# Designing a minibinder against L-fucosyltransferase

The target is L-fucosyltransferase from Bdelloidea, possibly a single domain of it.

Target sequence: MNRSTTTCVGIHIRRGDFLLVRRASSDQYILNAMNHFVSKYHLVRFIIATDDKSYCRKLFNKRNDVIFTPNSFSAAHDLTVLTLCDHLIITVGTFGWWGAFLNNKTGEILTDSKADFSPIDVNCARDAYFPYWFSFLNHTI

Starting binder: GLSEKEERAIRMARNLQPARYLLKRFKKKNKKNKKFQRLIDKLIELLEKYAKTHDPEIFVEAIEYAAAILDFMNEY

Computed backbone of the complex, before any changes:
């Protein structure tokens, strides 16, 4: 159900192998990013696509404004969900980045400020990897 | 002014370079896999076509190729 005042914010959270190699986004970043949307928009609902639902259920256990994509969804289904949200919160990783790049709305794309991807070549920088409509949370958390 | 679809297409068309950089990295990690190389090339083609046409069928196809590439790279 989509109402004129309800705001849909998709979140992609990658944790799996990132905990050891690329460092996953912190709880604090995720919660601060969610607070940004709750404080700015009316009736915010979050849709979570993640490789670690156990972690996310613990993180969000006191909330009534979060739902998860079904376990039966493929990567393409989850990516499609992200492209349809009004706004996105993405974490470290490329799947969320593609959901945001292909997002077909004009809302905010909020990105972890430590999302320095490994360079594809030595001349790549943050502004080369992130389009101008991607925003970074001003905190370095 | 421009419609939302046109605004998004212009935005993407002017800013495909970040997507190209990321896709070059994926190709570099998989130089010998000809099928994967073609998937990457096809996605770039689809993104360029979508930026020009706003065709929703091209957009859906681009999502499918992006998802297949990300799944191959274990990037979910």
């Amino acid at each position: 159900m989509n109402r004129s005042t309800t705001t849909c914010v998709g979140i992609h959270i990658r944790r799996g192998d990132f905990l050891l190699v690329r460092r996953a986004s912190s709880d604090q970043y995720i919660l601060n990013a969610m607070n940004h949307f709750v404080s700015k928009y009316h009736l915010v609902r979050f849709i979570i696509a993640t490789d670690d639902k156990s972690y996310c259920r613990k993180l969000f256990n006191k909330r009534n404004d979060v739902i998860f994509t079904p376990n039966s969804f493929s990567a393409a289904h989850d990516l499609t969900v992200l492209t349809l949200c009004d706004h996105l919160i993405i974490t470290v990783g490329t799947f969320g980045w593609w959901g945001a790049f292909l997002n077909n709305k004009t809302g905010e794309i909020l990105t972890d400020s430590k999302a320095d991807f490994s360079p594809i070549d030595v001349n790549c920088a943050r502004d080369a990897y992130f389009p101008y409509w991607f925003s970074f949370l001003n905190h370095t958390i | 002014g421009l419609s939302e679809k046109e605004e998004r297409a212009i935005r993407m068309a002017r800013n495909l370079q970040p997507a190209r950089y990321l896709l070059k990295r994926f190709k570099k990690k998989n130089k010998k896999n000809k099928k994967f190389q073609r998937l990457i090339d096809k996605l770039i083609e689809l993104l360029e076509k979508y930026a020009k046409t706003h065709d929703p069928e091209i957009f859906v196809e681009a999502i499918e190729y992006a998802a297949a590439i990300l799944d191959f790279m274990n990037e979910y």

Every structure and binding verdict here comes from prediction, not measurement.

## Design 1: Arg25Lys + Phe59His

Binder Arg25, on helix 1, grazes target Ile120, while Phe59, on helix 3, rests against target Leu102. Which direction does predicted binding move with these mutations?

Result: Upward, and this becomes the working design. Lys25 forms a salt bridge with target Asp121, and His59 hydrogen-bonds to the backbone of target Leu102. Either new polar pairing could explain the gain.

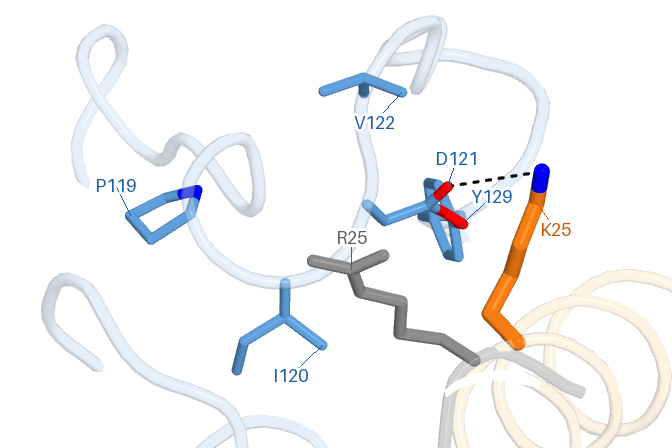
Arg25Lys near target Ile120 and Asp121, with the old side chain gray, the new one orange and target residues blue. In every panel, a dashed line is a polar contact in that particular model; the discussion ignores those that don't recur across predictions.

## Design 2: Arg11Asp + Ala19Gly + Leu70Phe + Tyr76Arg

Binder Arg11 touches target Trp133, Ala19 and Leu70 meet target Trp98, and the terminal Tyr76 hydrogen-bonds to target Asp78. Would replacing them be a gain or a loss?

Result: A large predicted loss. Arg76 makes a salt bridge with target Asp78, but Gly19 keeps little of alanine's packing. Lost packing and a more flexible helix may outweigh the new charge pair.

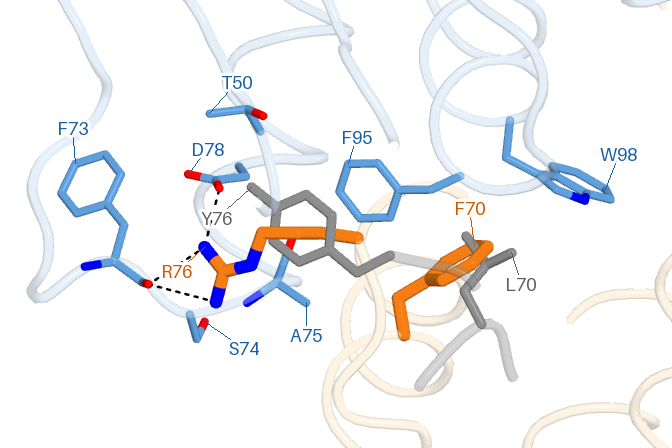
Tyr76Arg + Leu70Phe beside target Asp78, Phe95 and Trp98.

## Design 3: Gln17Pro + Leu22Ile + Asp71Glu

Binder Gln17 and Asp71 have no lasting partners, while Leu22 lies against target Thr94, Trp97, Trp98 and Tyr129. What would you expect from changing them?

Result: Expect weaker binding. Ile22 retains only target Trp97 and Tyr129, and Glu71 reaches target Ala75. Proline is a plausible culprit, since it interrupts a helix's backbone hydrogen bonds.

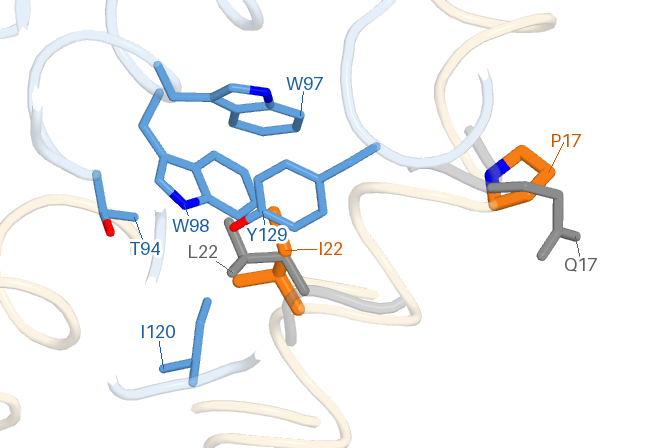
Leu22Ile + Gln17Pro with target Trp97, Trp98 and Tyr129.

## Design 4: Glu4Lys + Arg8Met + Leu23Asn + Leu47Phe

Binder Glu4 touches target Lys105, whose backbone accepts a hydrogen bond from binder Arg8. Leu23 on helix 1 and Leu47 on helix 2 cover target Trp98. Is this set an upgrade?

Result: No, a steep predicted downgrade, with no reliable bound structure. Methionine cannot replace arginine's hydrogen bonds, and polar asparagine probably suits the aromatic surface poorly.

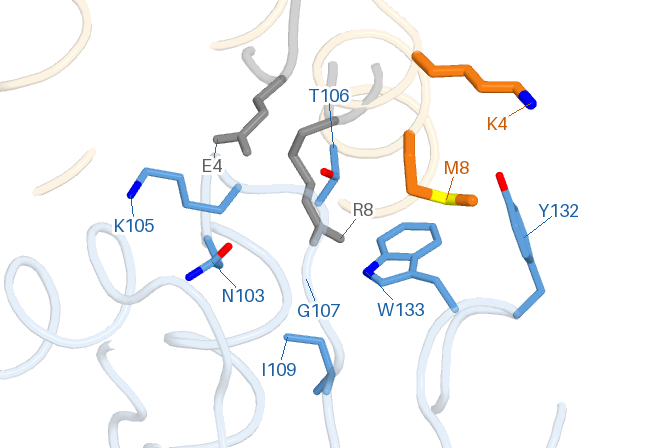
Arg8Met + Glu4Lys, overlaid on the earlier pose, near target Asn103, Lys105 and Thr106.

## Design 5: Pro18Glu + Ala19Gly + Lys25Arg + Leu47Asp

Binder Pro18 sits on target Tyr129 and Pro131, Ala19 and Leu47 meet target Trp98 and Phe101, and Lys25 pairs with target Asp121. Keep or toss these mutations?

Result: Toss; predicted binding worsens sharply, and the binder finds no convincing placement. Putting two carboxylates against nonpolar rings is likely costly.

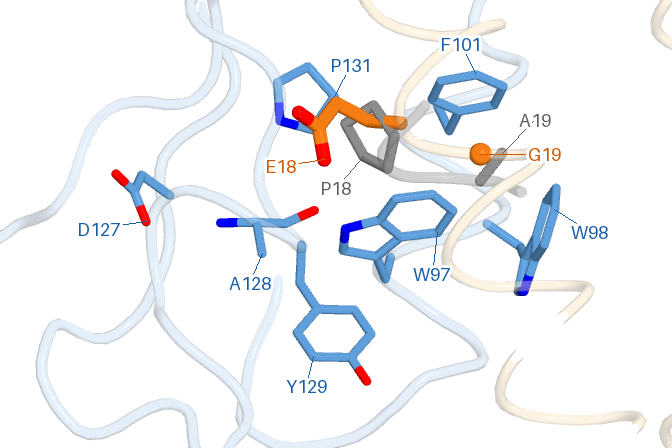
Pro18Glu + Ala19Gly, overlaid on the earlier pose, near target Trp98, Tyr129 and Pro131.

## Design 6: Lys5Thr + Leu47Phe

Binder Lys5 has no regular partner, while Leu47 fits against target Trp98 and Phe101. Would this pair bind any differently from the working design?

Result: Yes, far more weakly in the prediction. Phe47 also reaches target Leu102, but binder Phe26 and Lys29 leave target Ile120. The larger ring may disturb the surrounding fit, though its effect is not isolated.

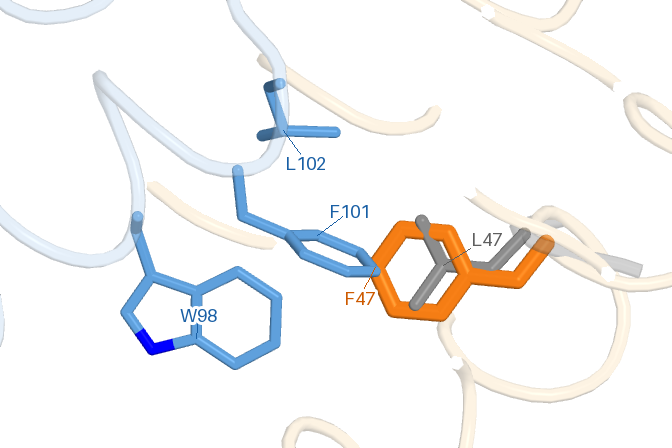
Leu47Phe beside target Trp98, Phe101 and Leu102.

## Design 7: Tyr21Asn + Leu22Ile + Lys49Glu + Glu64Gly

Binder Tyr21 leans on target Ala128 and Tyr129, and Leu22 on the patch around target Trp97. Lys49 and Glu64 make no persistent contact. Which way does predicted binding move?

Result: Upward, and all four mutations join the working design. Asn21 hydrogen-bonds to the backbone of target Ala128, which may favor a short amide over a bulky ring. Ile22 has the same partners as in design 3, strengthening the suspicion of proline there.

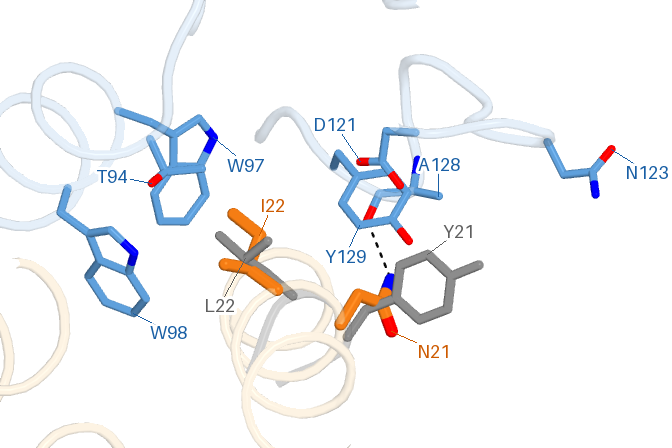
Leu22Ile + Tyr21Asn near target Trp97, Ala128 and Tyr129.

## Design 8: Arg8Lys + Ile63Val + Ala67Met

Binder Arg8 hydrogen-bonds to the target backbone from Asn103 to Lys105. On helix 3, Ile63 meets target Leu79 and Thr83, and Ala67 faces target Ala75 and Ala76. Gain or loss?

Result: A predicted loss. Lys8 drops those hydrogen bonds, Val63 loses target Thr83, Met67 extends to target Leu79, and the binder shifts. Poorer anchoring or crowding could be responsible.

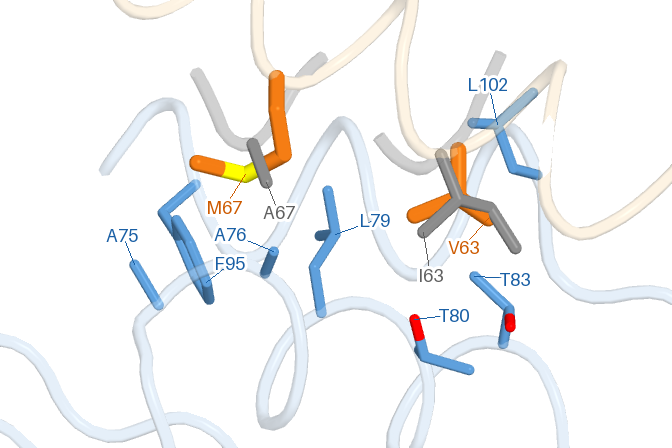
Ile63Val + Ala67Met against target Ala75, Ala76, Leu79 and Thr83.

## Design 9: Leu47Tyr + Ala66Tyr + Asn74Asp

Binder Leu47 presses on target Trp98, which Ala66 only brushes, and the backbone of Asn74 hydrogen-bonds to target Arg14. What would you expect here?

Result: Expect much weaker binding. No dependable complex emerges, so contacts cannot explain it, but two added tyrosines may overfill the space around target Trp98.

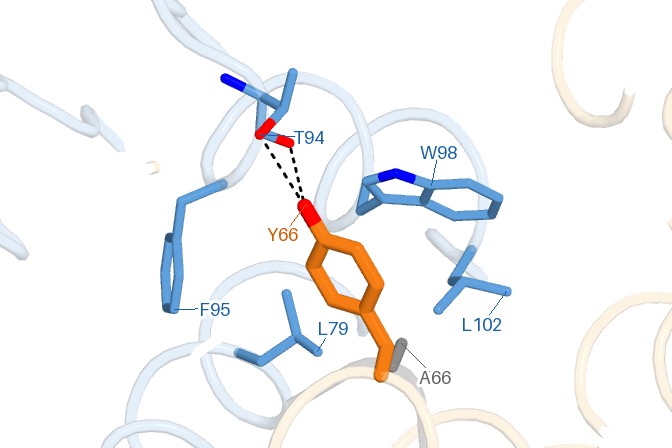
Ala66Tyr near target Leu79, Trp98 and Leu102.

## Design 10: Glu7Asn + Ala67Phe

Binder Glu7 touches target Thr106, and Ala67 nestles against target Ala75 and Ala76. Is this pair an upgrade?

Result: No, a large predicted downgrade. Asn7 loses its contact. Phe67 keeps both alanines, but the binder moves, and its Met12 and Leu16 leave target Phe101. As with methionine, bulk at position 67 seems to displace it.

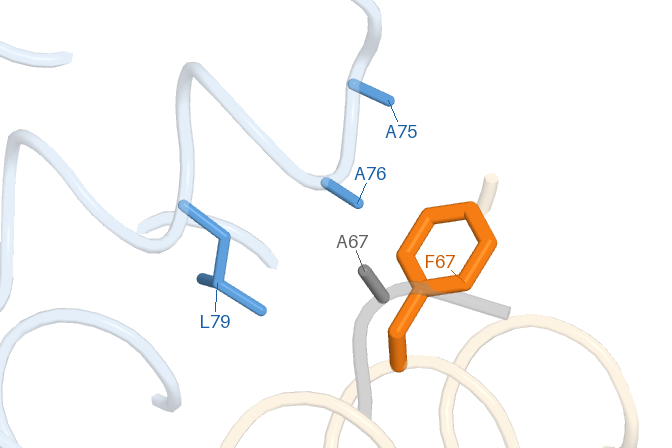
Ala67Phe facing target Ala75, Ala76 and Leu79.

## Design 11: Arg8Trp + Arg11Leu + Leu23Phe + Ala62Ser

Binder Arg8 and Arg11 hold the target loop from Asn103 to Thr106, Leu23 touches target Trp98, and Ala62 has no steady partner. Keep or toss?

Result: Toss; modelled binding falls a long way. Phe23 still meets target Trp98, but Trp8 and Leu11 both disengage. That loop probably prefers arginine's long reach and multiple hydrogen-bond donors.

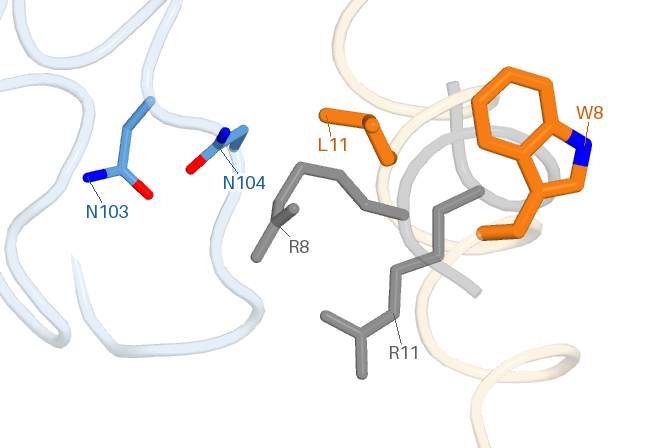
Arg8Trp + Arg11Leu near target Asn103 and Asn104, with the old binder overlaid on the new pose.

## Design 12: Arg11Pro + Asn15Leu + Leu23Lys

Binder Arg11 and Asn15 both rest on target Trp133, and Leu23 on target Trp98. Would replacing them change binding?

Result: Yes, it is predicted to be far weaker. Leu15 finds target Phe101, but Pro11 merely skims target Tyr132 and Lys23 loses contact. Proline likely distorts helix 1, and lysine is a poor substitute for a hydrophobic contact.

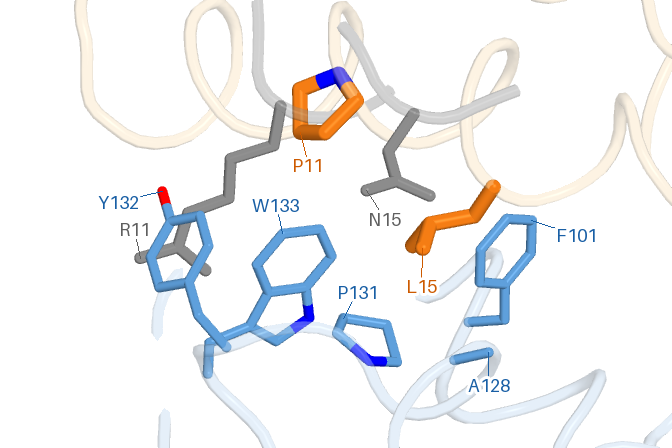
Asn15Leu + Arg11Pro near target Phe101, Tyr132 and Trp133, with the old binder overlaid on the new pose.

## Design 13: Met12Phe + Asn15Gly + Asp71Glu

Binder Met12 touches target Phe101, Asn15 lies along target Pro131 to Trp133, and Asp71 has no lasting partner. Which direction does computed binding take?

Result: Upward, and all three enter the working design. Phe12 meets target Phe101, Glu71 reaches target Ala75, and Gly15 makes only light contact. Binder Arg11 gains hydrogen bonds to the backbone of target Thr106 and Gly107. Aromatic packing and less bulk at position 15 may together seat helix 1 better.

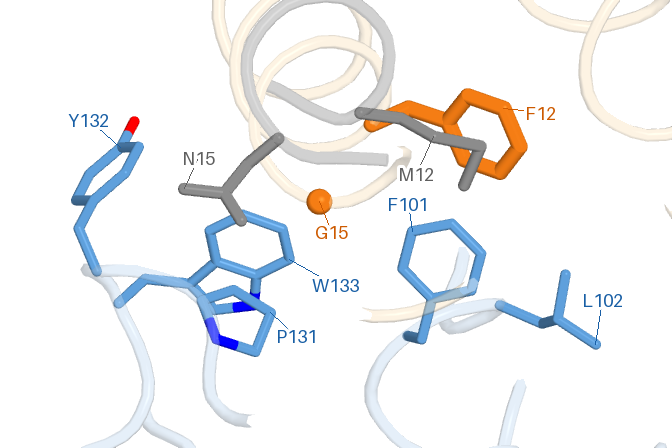
Asn15Gly + Met12Phe beside target Phe101, Pro131 and Trp133.

## Design 14: Arg11Leu + Ala67Phe + Glu75Asp

Binder Arg11 holds target Thr106 and Gly107, Ala67 faces target Ala75 and Ala76, and Glu75, in the tail, engages target Arg14, Arg22 and Thr94. Would these mutations be a gain or a loss?

Result: A heavy predicted loss. Asp75 forms a salt bridge with target Arg14, but Leu11 lets go and the binder shifts. Designs 10 and 11 suggest that Phe67 and Leu11 are the likelier causes.

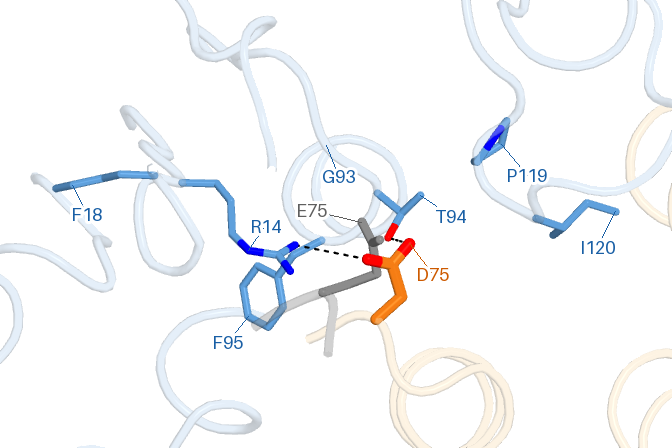
Glu75Asp near target Arg14 and Thr94.

## Design 15: Phe12Ile + Arg14Ala + Lys29Glu

Binder Phe12, Arg14 and Lys29 touch target Phe101, Tyr132 and Ile120, respectively. What would you expect from replacing them?

Result: Expect roughly unchanged binding, so the working design stays. Ile12 and Ala14 keep those partners, while Glu29 loses its own. Position 12 apparently accepts a hydrophobic side chain without a ring.

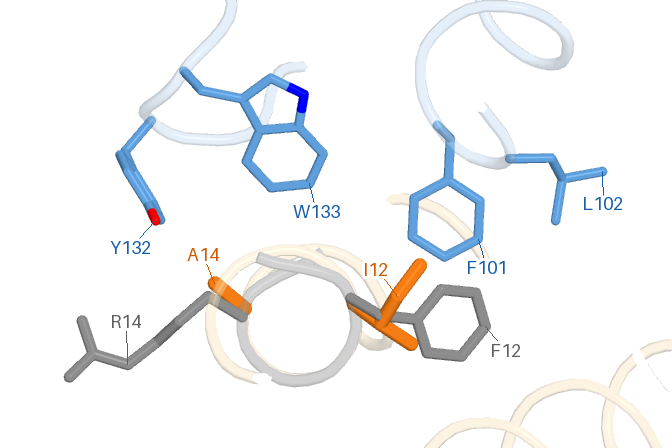
Phe12Ile + Arg14Ala beside target Phe101 and Tyr132.

## Design 16: Gly15Ala + Leu16Phe + Leu23Arg

Binder Gly15 and Leu16 lightly brush target Phe101, and Leu23 sits on target Trp98. Is this set an upgrade?

Result: No, a severe predicted downgrade, without a trustworthy bound arrangement. A charge beside target Trp98 is a likely problem, and added bulk at positions 15 and 16 may contribute.

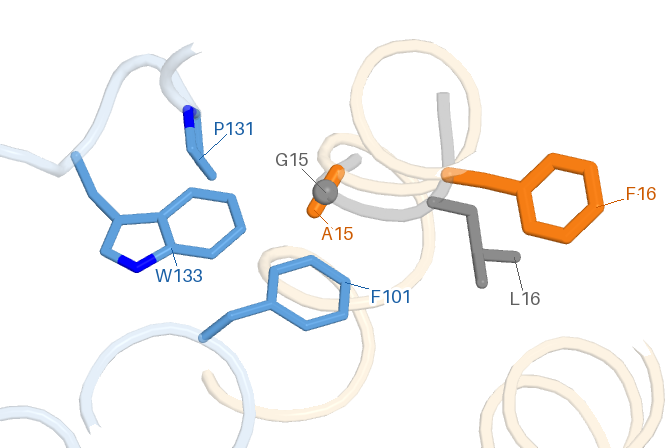
Gly15Ala + Leu16Phe near target Phe101, Pro131 and Trp133.

## What this target wants

Design 13 is the best overall, with far better predicted binding than the start. It carries Met12Phe + Asn15Gly + Tyr21Asn + Leu22Ile + Arg25Lys + Lys49Glu + Phe59His + Glu64Gly + Asp71Glu.

Final binder: GLSEKEERAIRFARGLQPARNILKKFKKKNKKNKKFQRLIDKLIELLEEYAKTHDPEIHVEAIGYAAAILEFMNEY

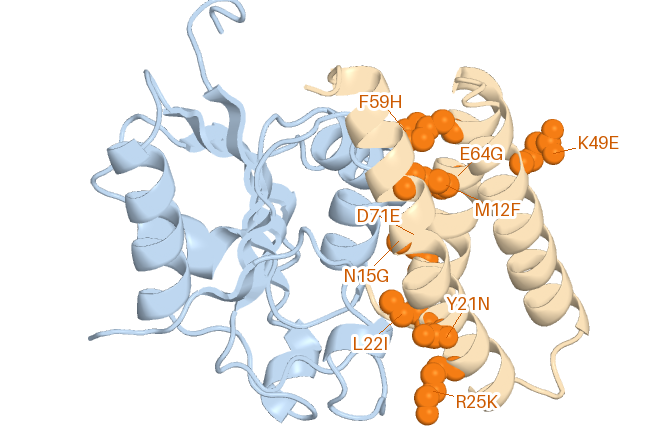
The final complex, with the target pale blue, the binder pale orange and mutated side chains as orange spheres.

Because the mutations come in groups, preferences at single positions are inferences. The predictions favor a closely fitted hydrophobic center, with binder Ala19, Ile22, Leu23, Leu43, Leu47 and Leu70 covering the patch around target Trp97, Trp98 and Phe101. Beside it, Phe or Ile serves at position 12, and the small Ala67 fits against target Ala75 and Ala76.

Around that center, they favor side chains that hydrogen-bond to target backbone: binder Arg8 and Arg11 at the target loop from Asn104 to Gly107, Asn21 at target Ala128, and His59 at target Leu102. In the binder's tail, acidic Glu75 pairs with target Arg22, and Tyr76 hydrogen-bonds to target Asp78.

The predictions disfavor designs that replace Arg8 or Arg11, enlarge Ala67, trim Ala19 to glycine, add proline to helix 1, or exchange Leu23 or Leu47 for polar, charged or aromatic residues.